Biochemist: The target is a DUF2195 domain-containing protein from Bordetella flabilis, possibly just one domain of it: MAALVALAPGSAHAAPVAPLTLDNPLQACLAIRPGLRTTTGGMLLQDIALDVNKPVGACGCTSAMLDYRAEVVLEGGRRSALQQGRFGATSSGTRTLTLASDTRLVGDRPIALSLHCAPAD

The starting design is a 90-residue minibinder: GLTEKDIVEVIKKNLKNKDDVTNFMTFSLLEDGEIKSVAVKLNLKATDKELKKAKKKVKKFFKKDKGFKKIMKEADLRIKAIKKVRKELQ

Folding the sequences together gives this model.
């Protein structure tokens, strides 16, 4: 059994962590849950646990890949793009996504992470 | 600060998950409270020609911004990391 003590609420990341909103329009096919958020070399990283229930083609996608988009939520509710990427959605498991190349782009502001179908290859 | 090794580490972490994960498709710069960003094809699957084109796009987009040098250094680091990982996978 892996030690999950480091992941307990209020022990590692409670106070200064920017809020994360997940926008998953593909929830009929898969679920995502946020995991550990870390910093490496000033980059902001977010683990996402992916639970795949159906192929994303059942949700209208033409690729087995999904695109993600991370945005910072600014005053007034406007959003600015931080990072985009792509990941495979054929199997469940953890993906480590870059939310921002520099944590200073975010500060303590909320982050919106959204998924969408990737273009056909 | 950010190094080539840091980026290589992130790319390699995602290779362990058996599904392709492509990060680093956007460059963003904060100036005077505003974030300016551009998306480019900068990933493990990009050809050398596409990597070169992506760098030119970043240069053109940010060349008049205060943070230009910082962004171009980051672009170089990302390209070096991508090339290093691709070579190691051969």
């Amino acid at each position: 059994m892996a030690a999950l003590v480091a992941l307990a609420p209020g022990s590692a990341h409670a106070a200064p962590v920017a809020p994360l909103t997940l926008d998953n329009p593909l929830q009929a096919c898969l679920a995502i849950r946020p995991g550990l958020r870390t910093t490496t070399g000033g980059m902001l990283l977010q683990d996402i646990a992916l639970d795949v229930n159906k192929p994303v083609g059942a949700c209208g996608c033409t690729s087995a890949m999904l695109d993600y988009r991370a945005e910072v939520v600014l005053e007034g509710g406007r959003r600015s793009a931080l990072q985009q990427g792509r990941f495979g959605a054929t199997s469940s498991g953890t993906r480590t996504l870059t939310l921002a190349s520099d944590t200073r782009l975010v500060g303590d502001r909320p982050i919106a992470l959204s998924l969408h179908c990737a273009p056909a290859d | 600060g950010l190094t080539e090794k840091d980026i290589v580490e992130v790319i390699k972490k995602n290779l362990k998950n058996k599904d392709d994960v492509t990060n680093f498709m956007t460059f963003s710069l904060l100036e005077d409270g505003e974030i300016k960003s551009v998306a480019v094809k900068l990933n493990l699957k990009a050809t050398d020609k596409e990597l070169k084109k992506a760098k030119k796009k970043v240069k053109k987009f940010f060349k008049k911004d205060k943070g230009f040098k910082k962004i171009m250094k980051e672009a170089d680091l990302r390209i070096k990391a991508i090339k290093k990982v691709r070579k190691e996978l051969q």

Where do they meet?

Structural biologist: The structures and binding effects are computed, not measured, and may be mistaken. The site consists mostly of target strands. The binder's first helix lies across target T40, M43, L45, D47 and T96, and the following loop reaches target F87, G88 and R95. The binder's two strands cover target S80 to Q84 and L105, while its third helix approaches target S101, D102 and R104.

Biochemist: What happens with K13R and R78Q in the binder?

Structural biologist: Predicted affinity decreases from the starting design. In the first helix, K13 forms a salt bridge with target D47 and rests against target T96. Arginine keeps only the T96 contact, despite carrying the same charge, and binder N14 loses its hold on that threonine. Position 78, in the third helix, only grazes the target either way. The lost salt bridge may matter, but neither substitution is isolated.

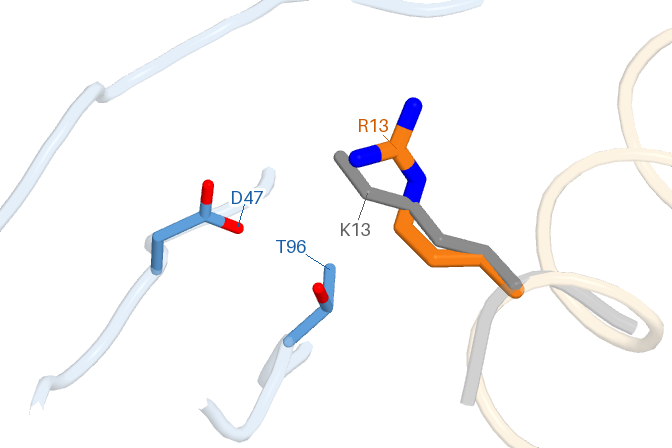
K13R near target D47 and T96, with the old side chain gray, the new one orange and target residues blue. Each close-up shows one of several predicted models, with close polar atoms joined by dashes; the description keeps to bonds found in a majority of the models.

Biochemist: And D19Q with T22L?

Structural biologist: That pair is expected to hurt greatly. In the starting loop, D19 forms a salt bridge with target R95 and hydrogen bonds to target T90 and S91, while T22 pairs backbone to backbone with target R86. The variant cannot be placed reliably on the target, so there are no new contacts to interpret.

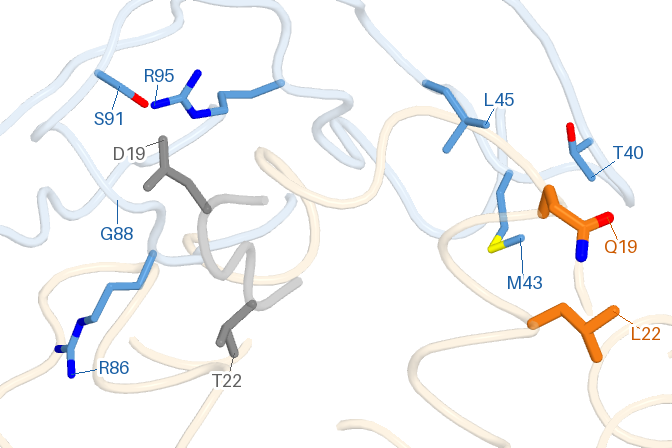
D19Q and T22L laid onto the earlier design's pose, with target residues including R86, G88, S91 and R95.

Biochemist: How about V10M with K70R?

Structural biologist: Predicted affinity decreases sharply. In the first helix, V10 sits against target L45. Methionine reaches target M43 too, but binder I7 loses M43, and contacts with target T96 fall away. In the third helix, arginine gives up K70's salt bridge to target D102. The longer methionine may disturb the helix's seating, though either substitution could be responsible.

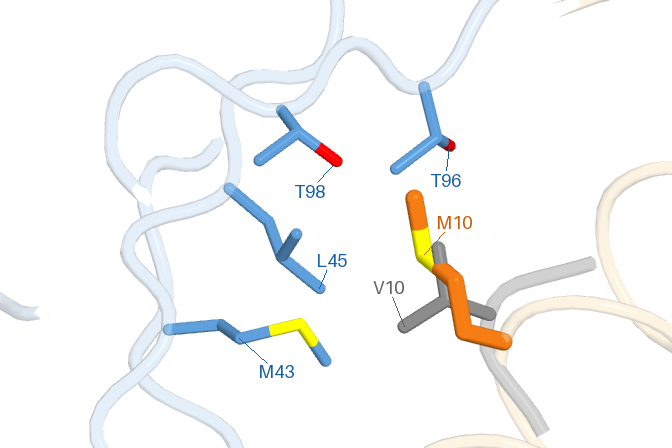
V10M with target M43, L45, T96 and T98.

Biochemist: What if K70R comes with D19E?

Structural biologist: Predicted affinity is about unchanged, so the starting design stays. Glutamate preserves the aspartate's charge and contacts, including the salt bridge to target R95. Binder R70 has no stable partner on the target, which suggests that the bridge to target D102 is dispensable and makes V10M the likelier cause of the previous drop.

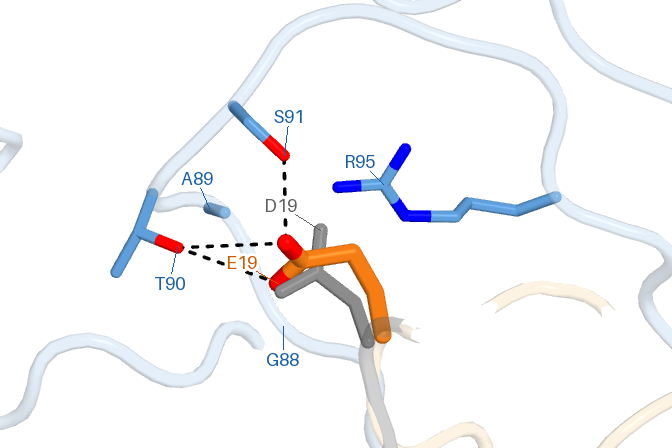
D19E beside target G88, T90, S91 and R95.

Biochemist: What does N17E do alone?

Structural biologist: It is expected to help, and this variant becomes the best design so far. N17, in the first helix, hydrogen bonds to the backbone of target T94. Glutamate instead lies along target R95 and T96, bonding to both the backbone and side chain of T96. Its extra reach probably allows this, and a negative charge suits the neighbourhood of an arginine. Elsewhere, binder V10 gains target T40 and M43, while binder L2 loses its backbone bond to target G41.

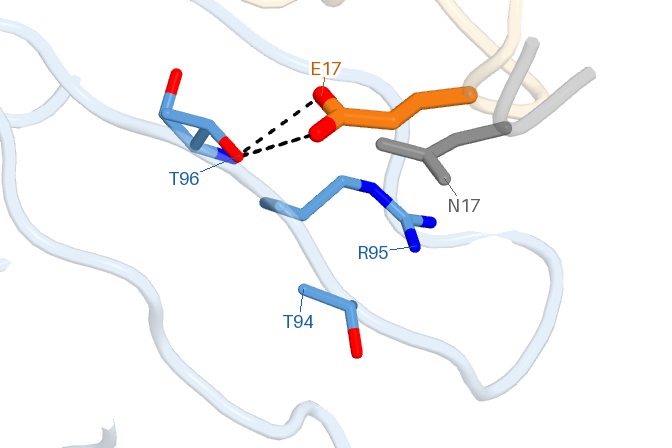
N17E alongside target T94, R95 and T96.

Biochemist: With E17 in place, what about D19Q and M25N?

Structural biologist: They make little difference to predicted affinity and are not kept. Binder position 19 moves from target G88 to F87 and R95. In the first strand, M25 only brushes the target, whereas N25 meets target Q84 and bonds through its backbone to target Q83. Binder T22 loses its backbone bond to target R86, so gains and losses may cancel. Tolerance of D19Q here casts suspicion on T22L earlier, although the backgrounds differ.

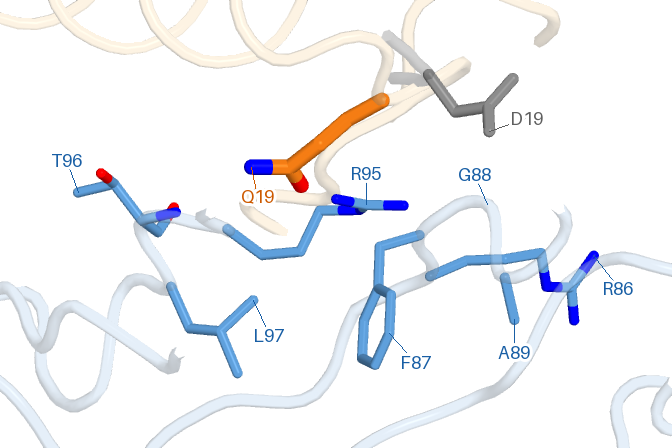
D19Q with target residues including F87, G88 and R95.

Biochemist: How does S28T fare?

Structural biologist: Predicted affinity decreases. Serine and threonine both touch target L105 from the first strand, but nearby binder T26 loses a hydrogen bond to target Q83. The added methyl group may nudge the strand out of position.

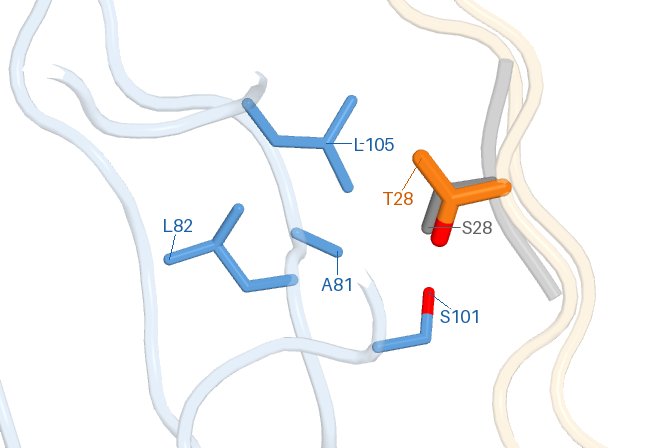
S28T near target A81, L82, S101 and L105.

Biochemist: And I35Q, in the second strand?

Structural biologist: It is expected to hurt. Both side chains lie against target S80 and L105, so the contacts alone don't explain it. A reasonable inference is that hydrophobic isoleucine suits the leucine better than a polar amide, which gives up favorable interactions with water when covered.

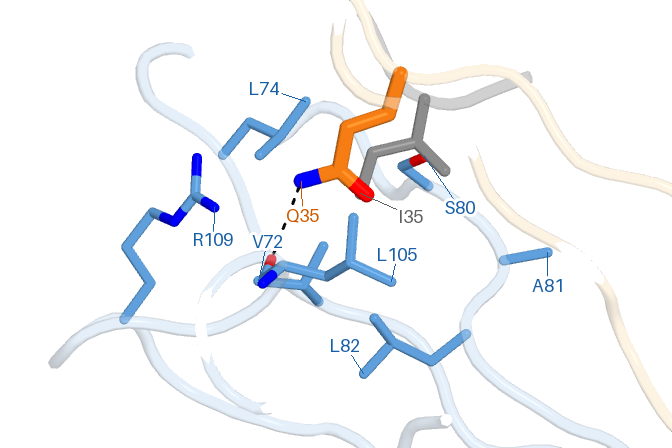
I35Q among target residues including V72, S80, L82 and L105.

Biochemist: What comes of N23H?

Structural biologist: Predicted affinity holds about level, and N23 stays. In the best design so far, this loop residue only skims target G85 and R86. Histidine leans on target Y68 and hydrogen bonds to it. A new bond need not bring a net gain, perhaps because it replaces bonds to water.

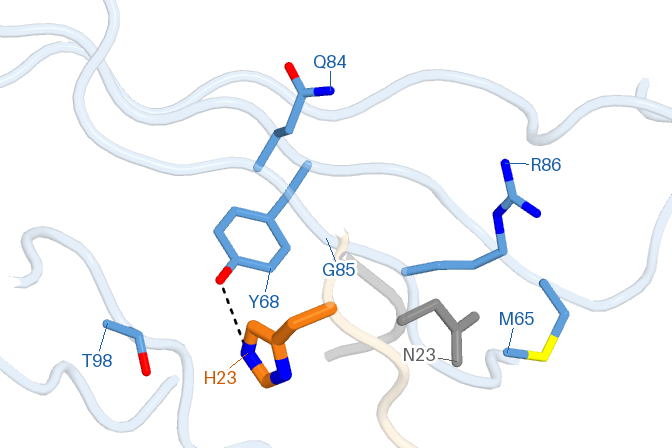
N23H with target residues including Y68, G85 and R86.

Biochemist: Back in the first helix, what about I7M?

Structural biologist: There is a large decrease in predicted affinity. Isoleucine makes only glancing contact with target M43, while methionine settles against it. Binder E9 also gains target T40, and binder D20 gains a backbone bond to target G88. These added contacts don't explain the loss.

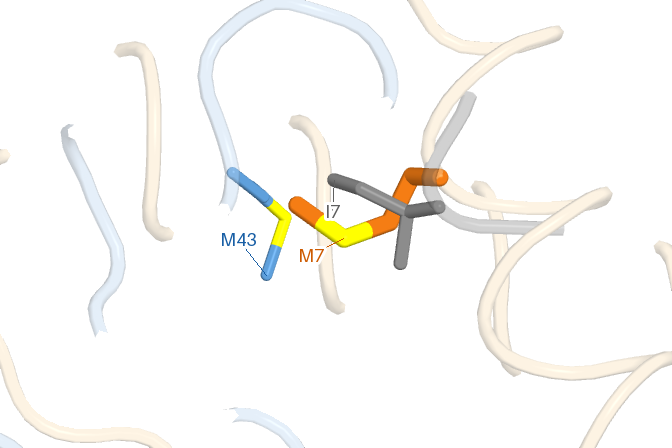
I7M next to target M43.

Biochemist: What is the effect of K70H?

Structural biologist: It is expected to be roughly neutral and is not carried forward. At this stage K70 sits near the like charge of target R104. Histidine removes that pairing but makes no lasting contact, again suggesting that this position contributes little.

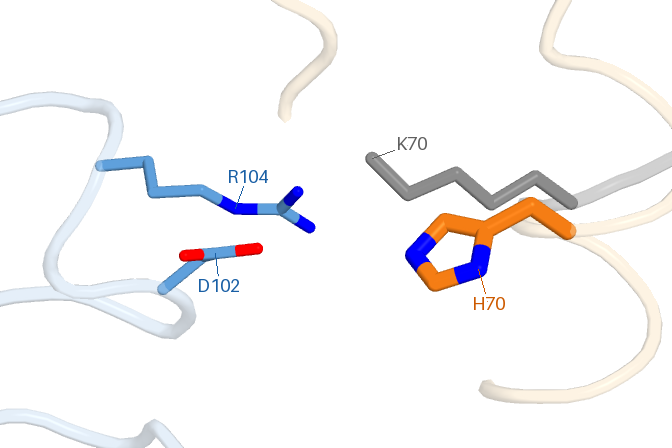
K70H with target D102 and R104.

Biochemist: And E17S?

Structural biologist: Predicted affinity decreases. Serine gives up glutamate's contacts with target R95 and T96, hydrogen bonds included, presumably because it is too short to reach. Binder M25 gains backbone bonds to target Q83 and Q84, but these apparently don't compensate.

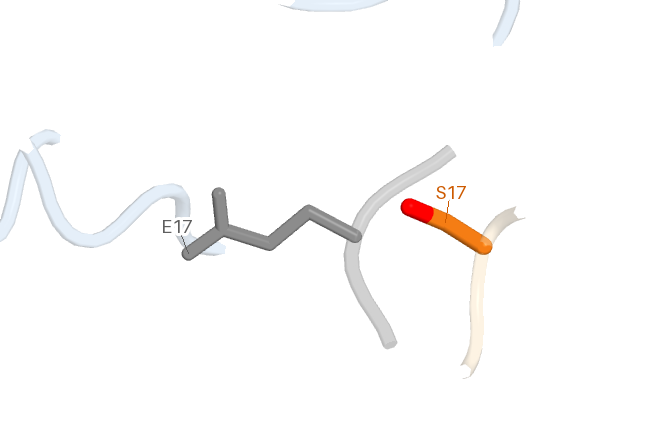
E17S with the old binder laid onto the new pose and no target residue close enough to draw.

Biochemist: What about E17P together with T26N?

Structural biologist: This variant is expected to hurt. Proline loses the hold on target R95 and T96, and it lacks the backbone NH that helices normally use. In the first strand, N26 retains most of threonine's interactions with target L82, Q83 and Q84, but drops the side-chain hydrogen bond to Q83. Both substitutions could contribute.

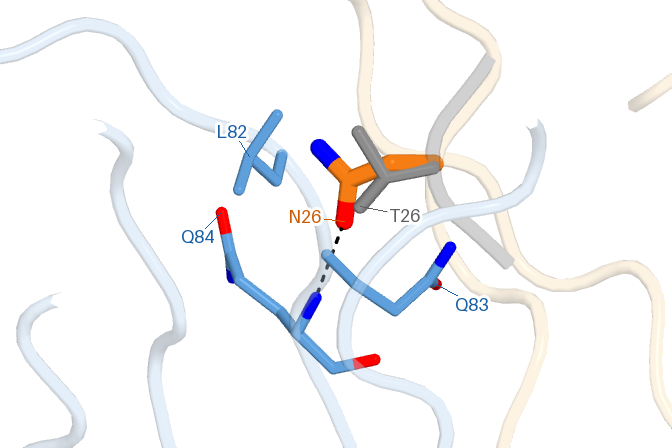
T26N beside target L82, Q83 and Q84.

Biochemist: How does M25Y compare?

Structural biologist: Predicted affinity increases, so Y25 joins E17 in the best design so far. Where methionine hardly reaches target Q83 and S101, tyrosine rests against both. Its broad, rigid ring probably covers this polar patch better than a flexible chain does. The gain comes despite binder V10 losing contact with target M43.

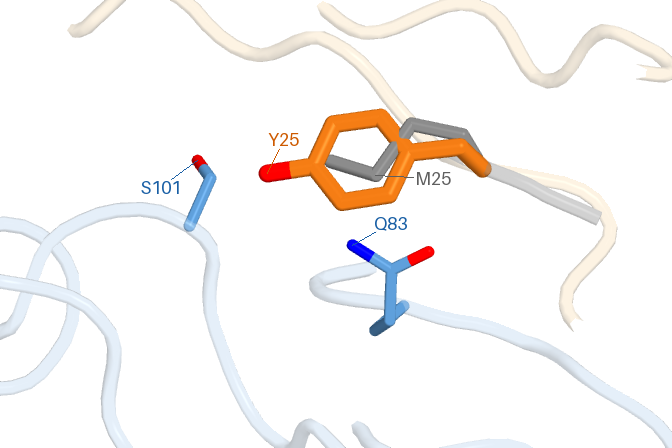
M25Y beside target Q83 and S101.

Biochemist: On that background, what does S28L do?

Structural biologist: It is expected to hurt badly. Serine touches target L105, but leucine finds no consistent contact, even with that hydrophobic partner nearby. Together with S28T, this suggests that the position has room only for a small side chain.

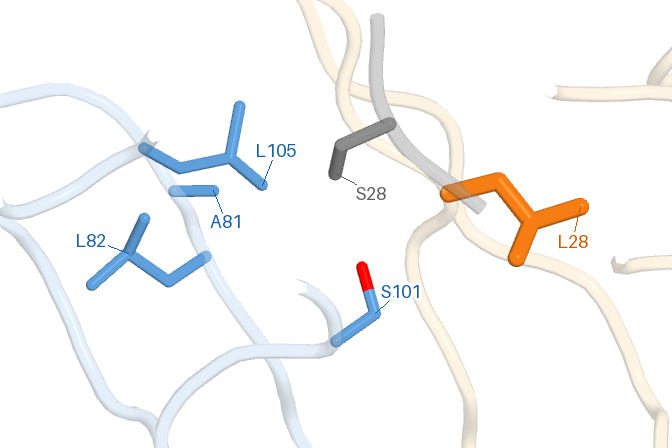
S28L with target A81, L82, S101 and L105.

Biochemist: And K13L with E17T?

Structural biologist: Together they decrease predicted affinity. K13 lies against target T96, which leucine scarcely reaches. Threonine loses all of E17's contacts with target T94, R95 and T96, and binder N14 loses its bond to the T96 backbone. The helix seems to loosen from this target strand, though the two effects can't be separated.

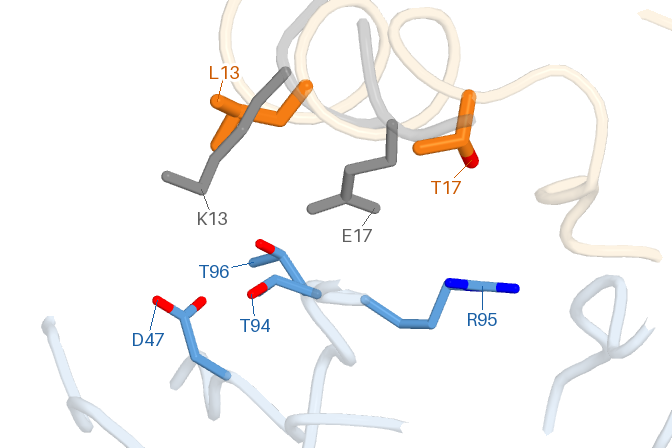
E17T and K13L with target D47, T94, R95 and T96.

Biochemist: What happens with N14Q and L51F?

Structural biologist: The pair is expected to help, and both enter the best design so far. In the first helix, glutamine keeps asparagine's bond to the target T96 backbone, fits against that residue and adds a hydrogen bond to target T98. Binder V10 regains target M43, and binder S37 bonds to the backbone of target A81. Position 51, in the second helix, has no persistent target contact before or after. Glutamine's reach is the more visible explanation, but an indirect effect of F51 remains possible.

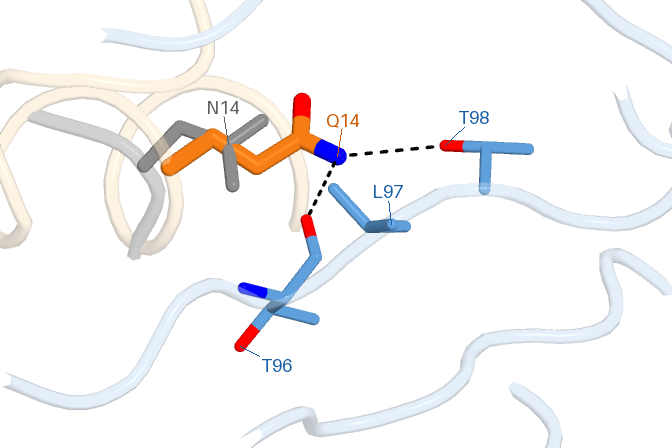
N14Q alongside target T96, L97 and T98.

Biochemist: What about V21H, in the loop?

Structural biologist: Predicted affinity stays much the same, and valine remains. Neither side chain engages the target steadily in this design, which may be why the swap is tolerated.

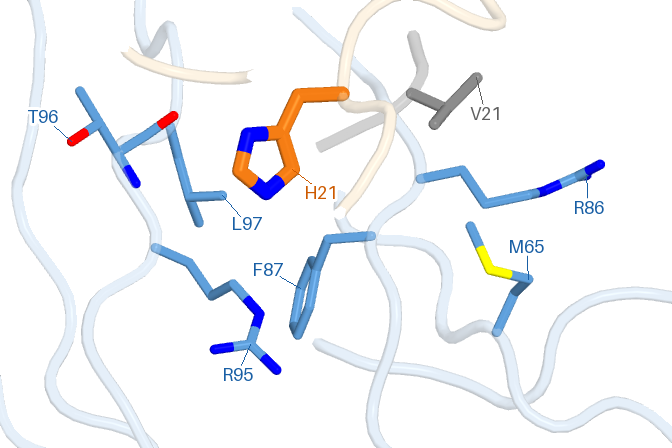
V21H with target residues including M65, R86, F87 and R95.

Biochemist: And Q14R with L29I?

Structural biologist: Predicted affinity decreases. Arginine bonds to the backbones of target R86 and T96, but loses glutamine's close fit on T96 and its bond to target T98. Binder V10 loses target T40 and M43, and binder D19 loses its salt bridge to target R95. Position 29, in the first strand, only grazes target L105 either way. That points toward the bulky, positive arginine without isolating it.

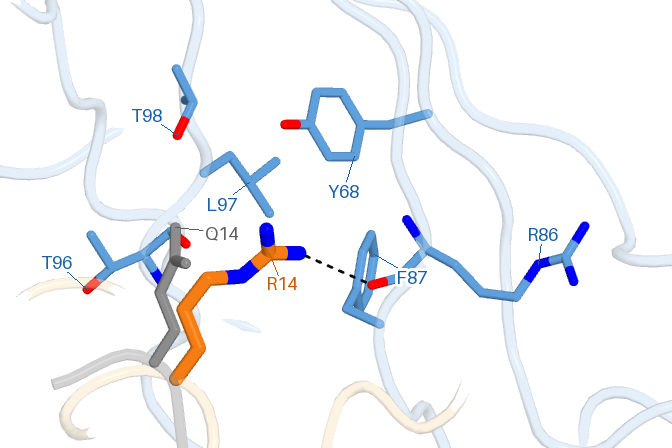
Q14R among target residues including R86, T96 and T98.

Biochemist: Which design is best overall?

Structural biologist: The one carrying N14Q, N17E, M25Y and L51F. Its predicted affinity is far higher than the starting design's, and its interface is modelled with confidence. Its sequence is: GLTEKDIVEVIKKQLKEKDDVTNFYTFSLLEDGEIKSVAVKLNLKATDKEFKKAKKKVKKFFKKDKGFKKIMKEADLRIKAIKKVRKELQ

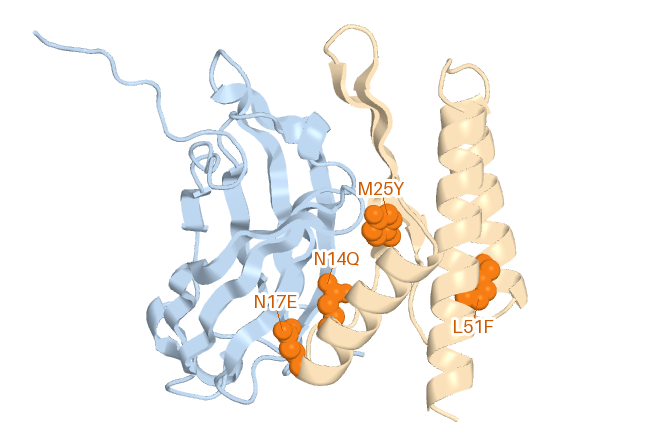
The final complex, with the target pale blue, the binder pale orange and side chains that differ from the start as orange spheres.

Biochemist: So what does this target want from a binder?

Structural biologist: The predictions favor a first helix with polar side chains long enough to hydrogen bond along the target strand from T94 to T98. Glutamate at binder position 17 has the clearest support, with glutamine at 14 supported as part of a pair and lysine at 13 alongside. Binder V10 covers target T40, M43 and L45, and D19 pairs with target R95, although that charge appears replaceable.

On the binder's strands, the predictions favor tyrosine at 25 against target Q83 and S101, threonine at 26 against target L82 and Q83, and a small serine at 28 with a hydrophobic isoleucine at 35 around target L105. Binder positions 21, 23 and 70 look more permissive.

They argue against short side chains or proline at binder position 17, extra bulk at 28, a polar amide at 35 and methionine at 7. Methionine at 10, arginine at 14 and leucine at 22 are also best avoided, with less certainty because each comes with another substitution.